Student: The target is a bacterial cytoplasmic protein, or possibly one domain of it: MYRQLSLFSEEDDEEQQERKEIDDIDLNPLFERLAQSKFRSSFYLNAKDQEYIRQKGWKKIEESTREIIAKRLAPAAIPNDGKQTPMRHGIFPPFIAQHATGCCCRNCLEKWHGIPKGKPLTMKEQIYITRVVMEWLHRQY

The starting antibody Fv is: VH: EVKLLESGPGLVAPSESLSITCTISGFSIKDHHVSWIRQPPGKGLEWLGVIFVNGNKAFNSLFKSRLSITRDNSKSQVFLEMDSLQTDDTAMYYCAKSGPPMTMDYWGQGTSVTVSS VL: EIVMTQSPKFMSTSIGDRVNITCKATQNVENDVTWYQQKPGQSPQALIFLADDRATGVPARFTGSGSGTDFTLTINNVKSEDLADYFCLQAEGEELTFGSGTKLEIK

Modelled complex:
């Protein structure tokens, strides 16, 4: 009983704790900083992007965002970093959100979010980036 | 094919107002931002402002009190208004397509404006 | 305001030479730098987007490099048609600002 409960709760508790900590972060200061950049503030969702989100649903969008962050952004060394995230409308709205929030490359993550280059993103960092991307999408939708 | 064409008054007296029309074809001003830039004779380029796809505007702070940017989506036109012109406002005035990001990838040919009595 | 300090102001070069034009930003502008070419009597035309991404139709002898605050436009094997003014632009800040320009003359 005790060992069985301990095994099940440790992984769940650690991930749940990280998500709770991330969900409690006030993102308004970040979005206020981003609004001062003409590059970052120029991004928006057009009608095709909104239809994409409507058809896929928010749960699927978040799942796909987590997968893209883990695969394309999390590695310590990324070939052609800064060129792998499309800016084009109607394909995958989280790519636009990555550019709008400074989550499109490792240099941007360091500048806008204080996430150092040169090492893989931790799970906590990936949860944070996913939340930032999803928050921008919700504010634009 | 993307084209932008500026049309302005050519000559303006000091303290008067400037109005320039940018006529656009080959893209929709509902899908791309439009910026205004000027170039005084023999000098560099100065960004004046932008109208975003959602109709919001932003201006260079040095000119903000004197500038207005509007558009007419049905005519595919963007308008620049500038008040209280002085001789140092003499320049070539350009409109340009600005998409995400904010860079100008297509420019009009420009229209020359001379401020002189 | 982010100031883009461009150098040199003037450059005289020979056909076949290699030319470097630099821009230095007062703040980190990431890779959000565009290089423009303005031939005499013409409006500016984009050469390089995002510091190092050549615009469609631009010859491979034009290359861009740099990130953060220091940026370079390199013209290899200069040709007579490269006679122009060259400008950098940053769009990261609250306002877009251009470098002061470089006049390239062919000797």
């Amino acid at each position: 009983m005790y060992r069985q409960l301990s095994l099940f709760s440790e992984e769940d508790d650690e991930e749940q704790q990280e998500r709770k900590e991330i969900d409690d972060i006030d993102l308004n200061p970040l979005f206020e900083r981003l609004a001062q950049s003409k590059f970052r503030s120029s991004f928006y969702l057009n009608a095709k992007d909104q239809e994409y989100i409507r058809q896929k649903g928010w749960k699927k969008i978040e799942e796909s965002t987590r997968e893209i962050i883990a695969k394309r952004l999390a590695p310590a060394a990324i070939p052609n970093d800064g060129k792998q995230t499309p800016m084009r409308h109607g394909i995958f709205p989280p790519f636009i959100a990555q550019h709008a929030t400074g989550c499109c490359c490792r240099n941007c993550l360091e500048k806008w979010h204080g996430i150092p280059k040169g090492k893989p993103l931790t799970m906590k960092e990936q949860i944070y980036i996913t939340r930032v991307v999803m928050e921008w999408l919700h504010r634009q939708y | 094919e993307v084209k932008l064409l500026e049309s302005g008054p050519g000559l303006v007296a000091p303290s008067e107002s400037l109005s320039i029309t940018c006529t656009i074809s080959g893209f929709s001003i509902k899908d791309h931002h439009v910026s205004w830039i000027r170039q005084p004779p023999g000098k560099g380029l100065e960004w004046l402002g932008v109208i975003f796809v959602n109709g919001n505007k932003a201006f260079n702070s040095l000119f903000k009190s004197r500038l207005s940017i509007t558009r007419d989506n049905s005519k595919s036109q963007v308008f620049l208004e500038m008040d209280s012109l002085q001789t140092d406002d003499t320049a070539m005035y350009y409109c340009a397509k600005s998409g995400p990001p904010m860079t100008m990838d297509y420019w009009g040919q420009g229209t020359s404006v001379t401020v002189s009595s | 305001e982010i100031v883009m300090t461009q150098s040199p102001k003037f450059m005289s070069t020979s056909i076949g030479d290699r030319v470097n034009i630099t821009c230095k930003a007062t703040q980190n502008v990431e890779n959000d730098v565009t290089w423009y070419q303005q031939k005499p009597g013409q409006s500016p035309q984009a050469l390089i987007f995002l510091a190092d991404d050549r615009a469609t139709g631009v010859p491979a002898r034009f290359t861009g490099s740099g990130s953060g605050t220091d940026f370079t436009l390199t013209i290899n094997n200069v040709k007579s048609e490269d006679l122009a003014d060259y400008f950098c632009l940053q769009a990261e800040g609250e306002e877009l600002t251009f470098g002061s320009g470089t006049k390239l003359e062919i000797k």

Tutor: All structures and binding effects here are computed predictions, not measurements.

Student: Numbering each chain sequentially, light-chain Glu94 meets target Gln36 and Lys38 through backbone hydrogen bonds, and light-chain Leu96 rests against Lys38. Would you expect Glu94 to Gln plus Leu96 to Phe to help?

Tutor: No, the pair is predicted to hinder engagement, and no reliable binding arrangement emerges. Lost negative charge or added bulk near the lysine could be responsible.

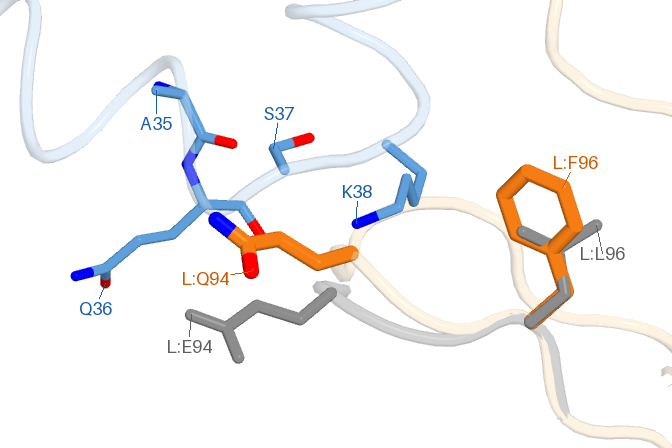
Light-chain Glu94 to Gln and Leu96 to Phe, overlaid on the earlier pose near target Gln36 and Lys38, with old side chains gray, new ones orange and target residues blue. These views use one predicted model apiece and draw its polar contacts as dashes; the text follows the consensus of the predictions, so the two can differ.

Student: Summarise the consequence of light-chain Glu94 to Asp alone, beside the same target residues.

Tutor: Reduced predicted binding, with an uncertain pose. Aspartate keeps the charge and can make the same backbone bonds, so the contacts offer no clear explanation.

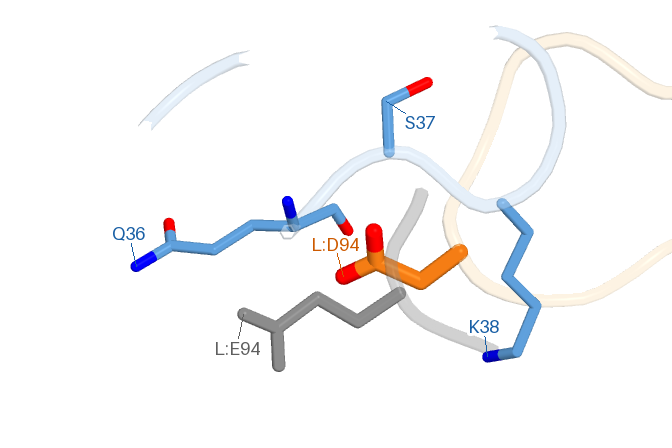
Light-chain Glu94 to Asp near target Gln36, Ser37 and Lys38.

Student: Heavy-chain Met102, in CDR-H3, lies against target Lys38 and Ser42. Judge Met102 to Glu: does binding drop?

Tutor: Yes, predicted binding drops, and the placement becomes unreliable. Even beside a lysine, a charged group may be a poor substitute for methionine's nonpolar surface.

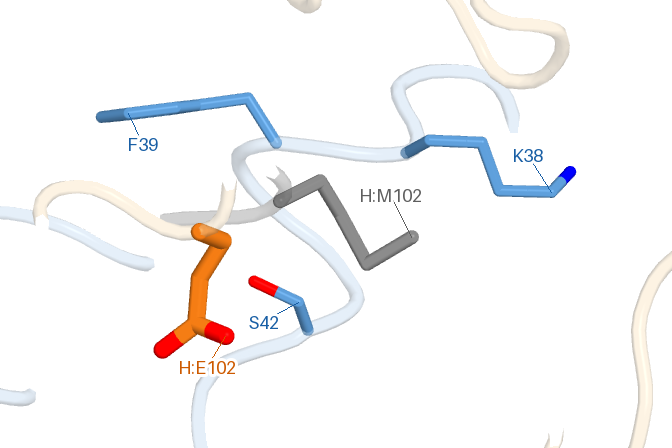
Heavy-chain Met102 to Glu, overlaid on the earlier pose near target Lys38, Phe39 and Ser42.

Student: Light-chain Glu92, in CDR-L3, has a backbone hydrogen bond to target Ser37 and a salt bridge to Lys111. If I introduce Glu92 to Asp, does binding go down?

Tutor: No, it is predicted to go up, making this the best design so far. Both interactions survive, and heavy-chain Pro101 gains contact with target Phe43. The shorter acid may hold the same bridge with less flexibility to give up.

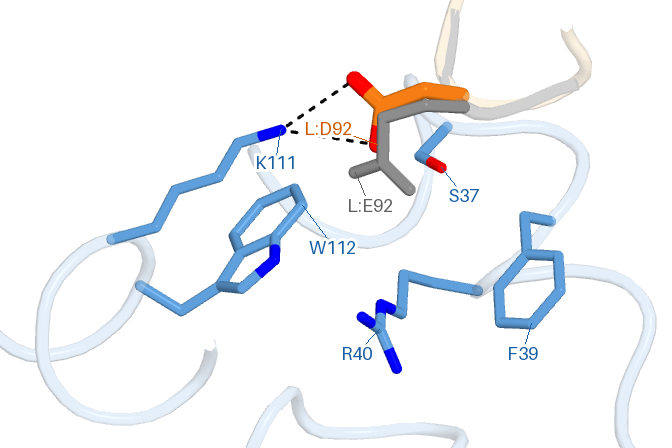
Light-chain Glu92 to Asp near target Ser37, Arg40 and Lys111.

Student: Heavy-chain Thr103 has no consistent contact with the target. Does Thr103 to Ala weaken or strengthen the association?

Tutor: It weakens it in the prediction, so threonine stays. Alanine makes no consistent contact either, but the antibody sits differently. Threonine may help shape CDR-H3, though the contacts cannot show that.

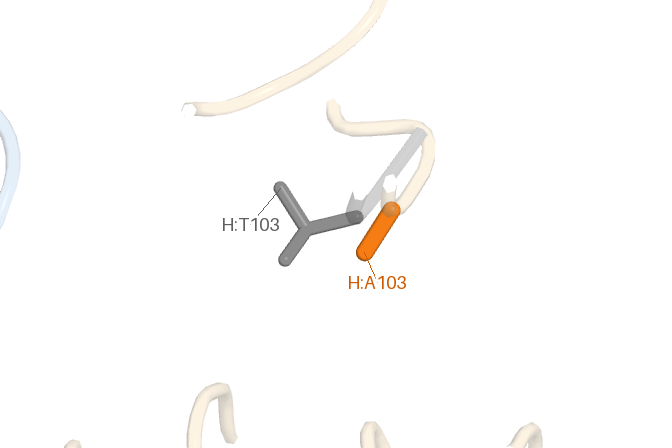
Heavy-chain Thr103 to Ala, with the old binder overlaid on the new pose and no target residue close enough to draw.

Student: Light-chain Ala91 shares a backbone hydrogen bond with target Phe39. Would Ala91 to Tyr bind less well than the best design so far?

Tutor: Yes, it is expected to bind far less well, and no dependable pose is found. A large, rigid ring with a hydroxyl may not fit where the two backbones approach so closely.

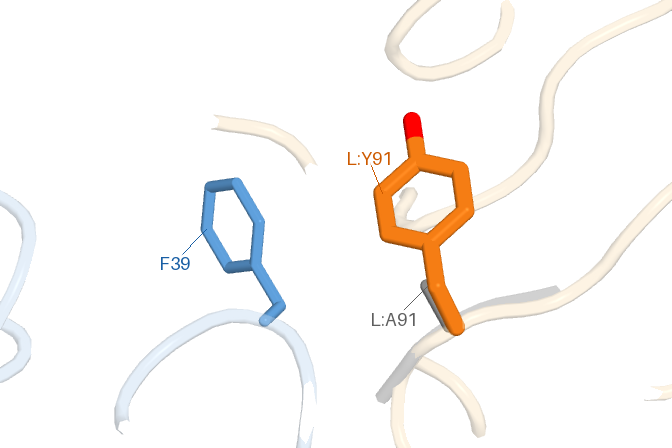
Light-chain Ala91 to Tyr beside target Phe39.

Student: Light-chain Glu30, in CDR-L1, forms salt bridges with target Arg40 and Lys111 and a hydrogen bond with Trp112. Would you expect Glu30 to Ser to help?

Tutor: No, it should greatly hinder engagement in the prediction, which settles on no clear arrangement. Serine is short and neutral, so it probably cannot replace an acid that links these partners.

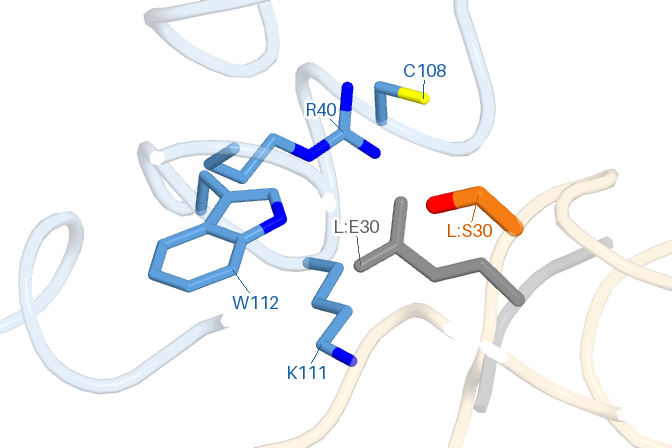
Light-chain Glu30 to Ser near target Arg40, Lys111 and Trp112.

Student: Light-chain Asp32 sits against target Phe39. What is the consequence of Asp32 to Glu?

Tutor: Enhanced predicted binding, so it joins Asp92 in the best design so far. Glutamate keeps the Phe39 contact and adds a salt bridge to target Arg40, while light-chain Ala91 now also nestles against Phe39. The extra methylene probably brings the charge within reach of the arginine.

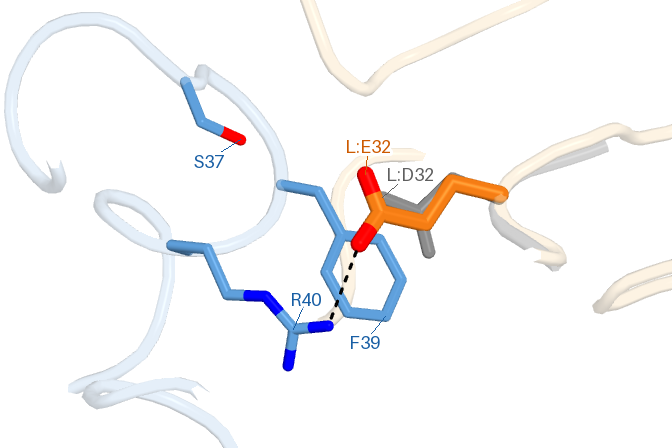
Light-chain Asp32 to Glu near target Phe39 and Arg40.

Student: Heavy-chain Phe52 now touches target Lys38, and heavy-chain Pro101 touches Phe39, Phe43 and Met87. With Phe52 to Asn plus Pro101 to Leu, does binding drop?

Tutor: Yes, predicted binding drops sharply, leaving the pose in doubt. Asparagine gives up an aromatic face, and leucine removes a ring that may brace the loop against a hydrophobic patch. Either change, or both, could be responsible.

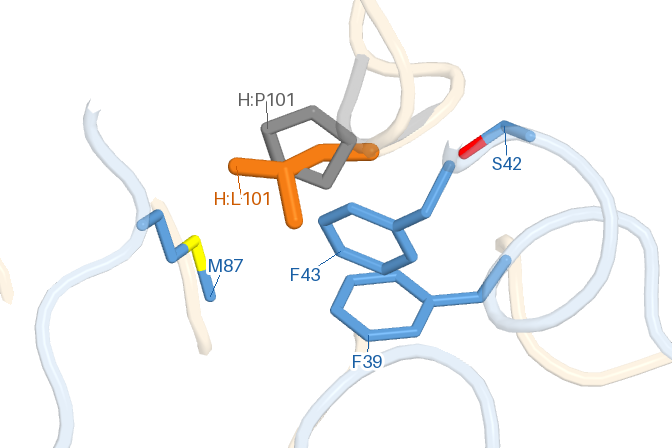
Heavy-chain Pro101 to Leu, overlaid on the earlier pose near target Phe39, Phe43 and Met87.

Student: Light-chain Ala91 now has both its backbone bond and close contact with target Phe39. If I introduce Ala91 to Leu, does binding go down?

Tutor: No, computed binding goes up, and leucine is carried forward. The contacts are of the same kinds as before. Leucine probably covers more of the phenylalanine than alanine does, while being smaller and more adaptable than tyrosine.

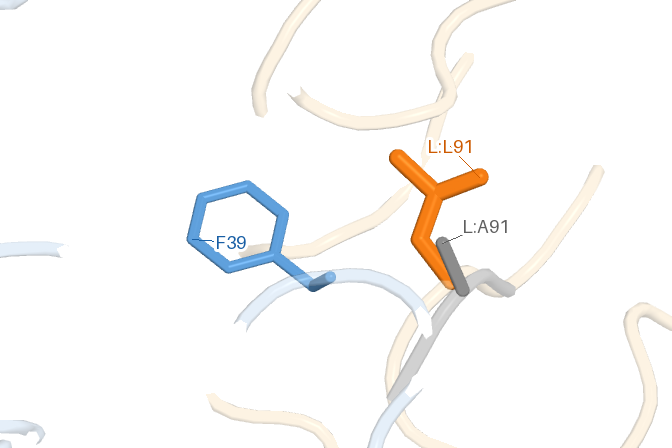
Light-chain Ala91 to Leu beside target Phe39.

Student: Light-chain Glu30 still engages target Arg40, Lys111 and Trp112. Does Glu30 to Trp weaken or strengthen the association?

Tutor: The prediction has it greatly weakened, with no trustworthy placement. A small neutral residue and a large one both fare badly here, which suggests that the negative charge matters.

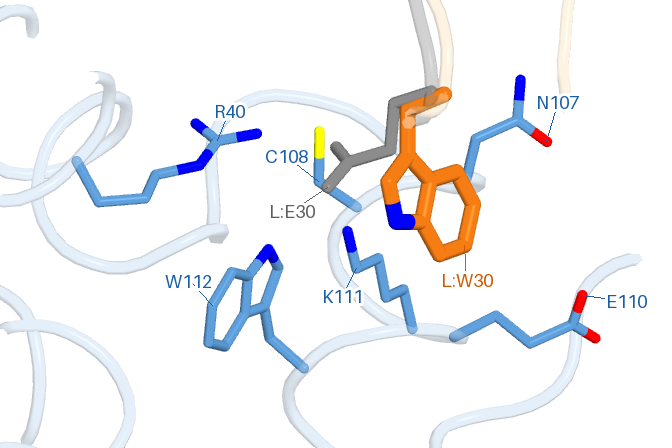
Light-chain Glu30 to Trp, overlaid on the earlier pose near target Arg40, Lys111 and Trp112.

Student: Light-chain Asn28 has a backbone hydrogen bond to target Lys111, and light-chain Gly93 pairs its backbone with that of Lys38. Would Asn28 to Trp plus Gly93 to Glu bind less well?

Tutor: Yes, far less well by prediction, and the pose is unresolved. A side chain at position 93 might disrupt the close backbone pairing, or tryptophan might crowd Lys111. This variant cannot separate the two.

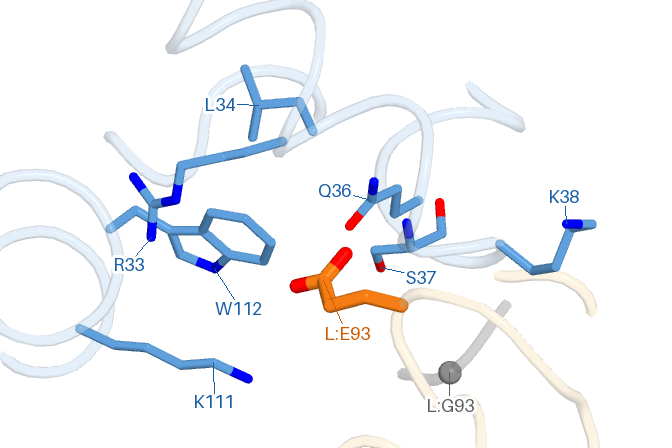
Light-chain Gly93 to Glu, overlaid on the earlier pose near target Gln36, Ser37 and Lys38.

Student: Heavy-chain His32 only grazes target Tyr44, and heavy-chain Ala58 just brushes Lys38. Would you expect His32 to Asn plus Ala58 to Ser to help?

Tutor: Yes, the pair is predicted to help, and both enter the best design so far. Asn32 stays at the fringe of Tyr44, while Ser58 hydrogen-bonds to Lys38 and heavy-chain framework Trp47 comes against that lysine. The new hydroxyl is a plausible reason, but neither change is tested alone.

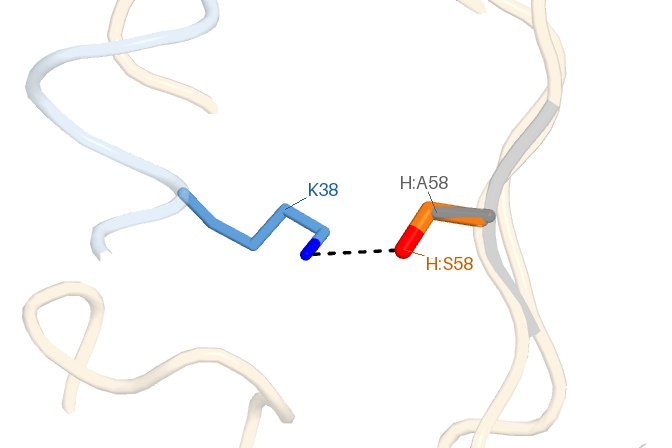
Heavy-chain Ala58 to Ser beside target Lys38.

Student: Light-chain Glu94 still has its backbone bonds to target Gln36 and Lys38. What does Glu94 to Asp do in this design?

Tutor: Predicted binding is essentially unaltered, so glutamate stays. Aspartate keeps those bonds and adds a salt bridge to Lys38, but heavy-chain Pro101 loses contact with target Met87, perhaps offsetting the gain. The same change fared worse in the starting design, so its effect seems to depend on the surrounding residues.

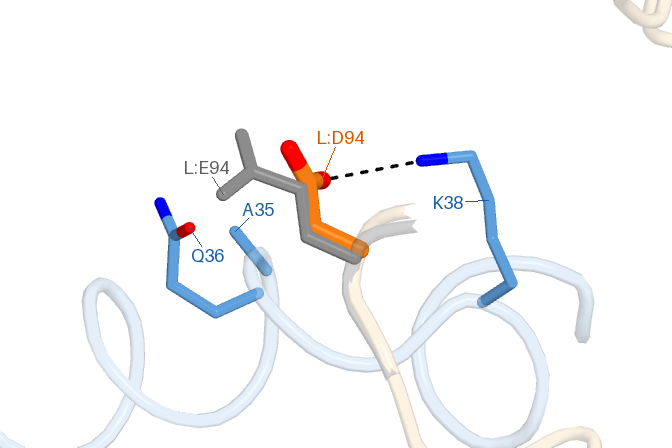
Light-chain Glu94 to Asp near target Gln36 and Lys38.

Student: Which design is best overall?

Tutor: The one with light-chain Asp32 to Glu, Ala91 to Leu and Glu92 to Asp, plus heavy-chain His32 to Asn and Ala58 to Ser. It is predicted to bind far better than the start, with a confidently modelled interface.

Its sequence is: VH: EVKLLESGPGLVAPSESLSITCTISGFSIKDNHVSWIRQPPGKGLEWLGVIFVNGNKSFNSLFKSRLSITRDNSKSQVFLEMDSLQTDDTAMYYCAKSGPPMTMDYWGQGTSVTVSS VL: EIVMTQSPKFMSTSIGDRVNITCKATQNVENEVTWYQQKPGQSPQALIFLADDRATGVPARFTGSGSGTDFTLTINNVKSEDLADYFCLQLDGEELTFGSGTKLEIK

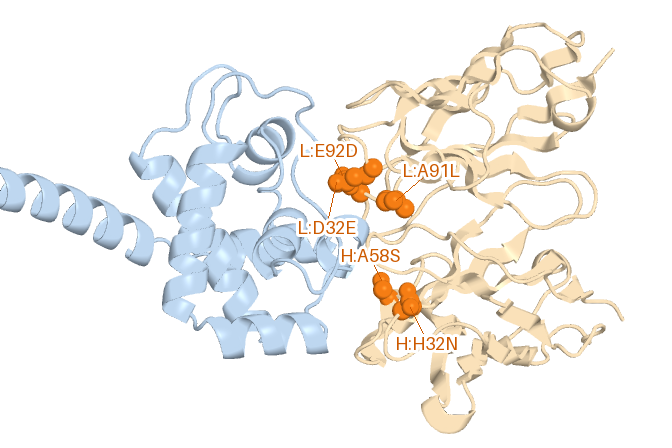
The final complex, with the target pale blue, the binder pale orange and the changed side chains as orange spheres.

Student: What does this target want from a binder?

Tutor: The predictions favor acids of suitable length facing target Arg40 and Lys111: glutamate at light-chain 30 and 32, and aspartate at 92. Light-chain Asp52 and Asp53 also pair with target Lys83, though neither is varied.

They favor light-chain 91 to 94 hydrogen-bonding through the backbone to target Gln36 through Phe39, with leucine at 91 against the phenylalanine. Heavy-chain Pro100 and Pro101 cover the patch of target Phe39, Phe43, Tyr44 and Met87. Target Lys38 is best served by nonpolar neighbours such as heavy-chain Met102 and Phe52, probably with a hydroxyl at heavy-chain 58.

Avoid removing the charge at light-chain 30, putting tyrosine at light-chain 91, making heavy-chain 102 acidic or trimming heavy-chain Thr103 to alanine. Be cautious about replacing light-chain Asn28, Gly93 and Leu96 or heavy-chain Phe52 and Pro101, though the evidence there comes only from paired changes.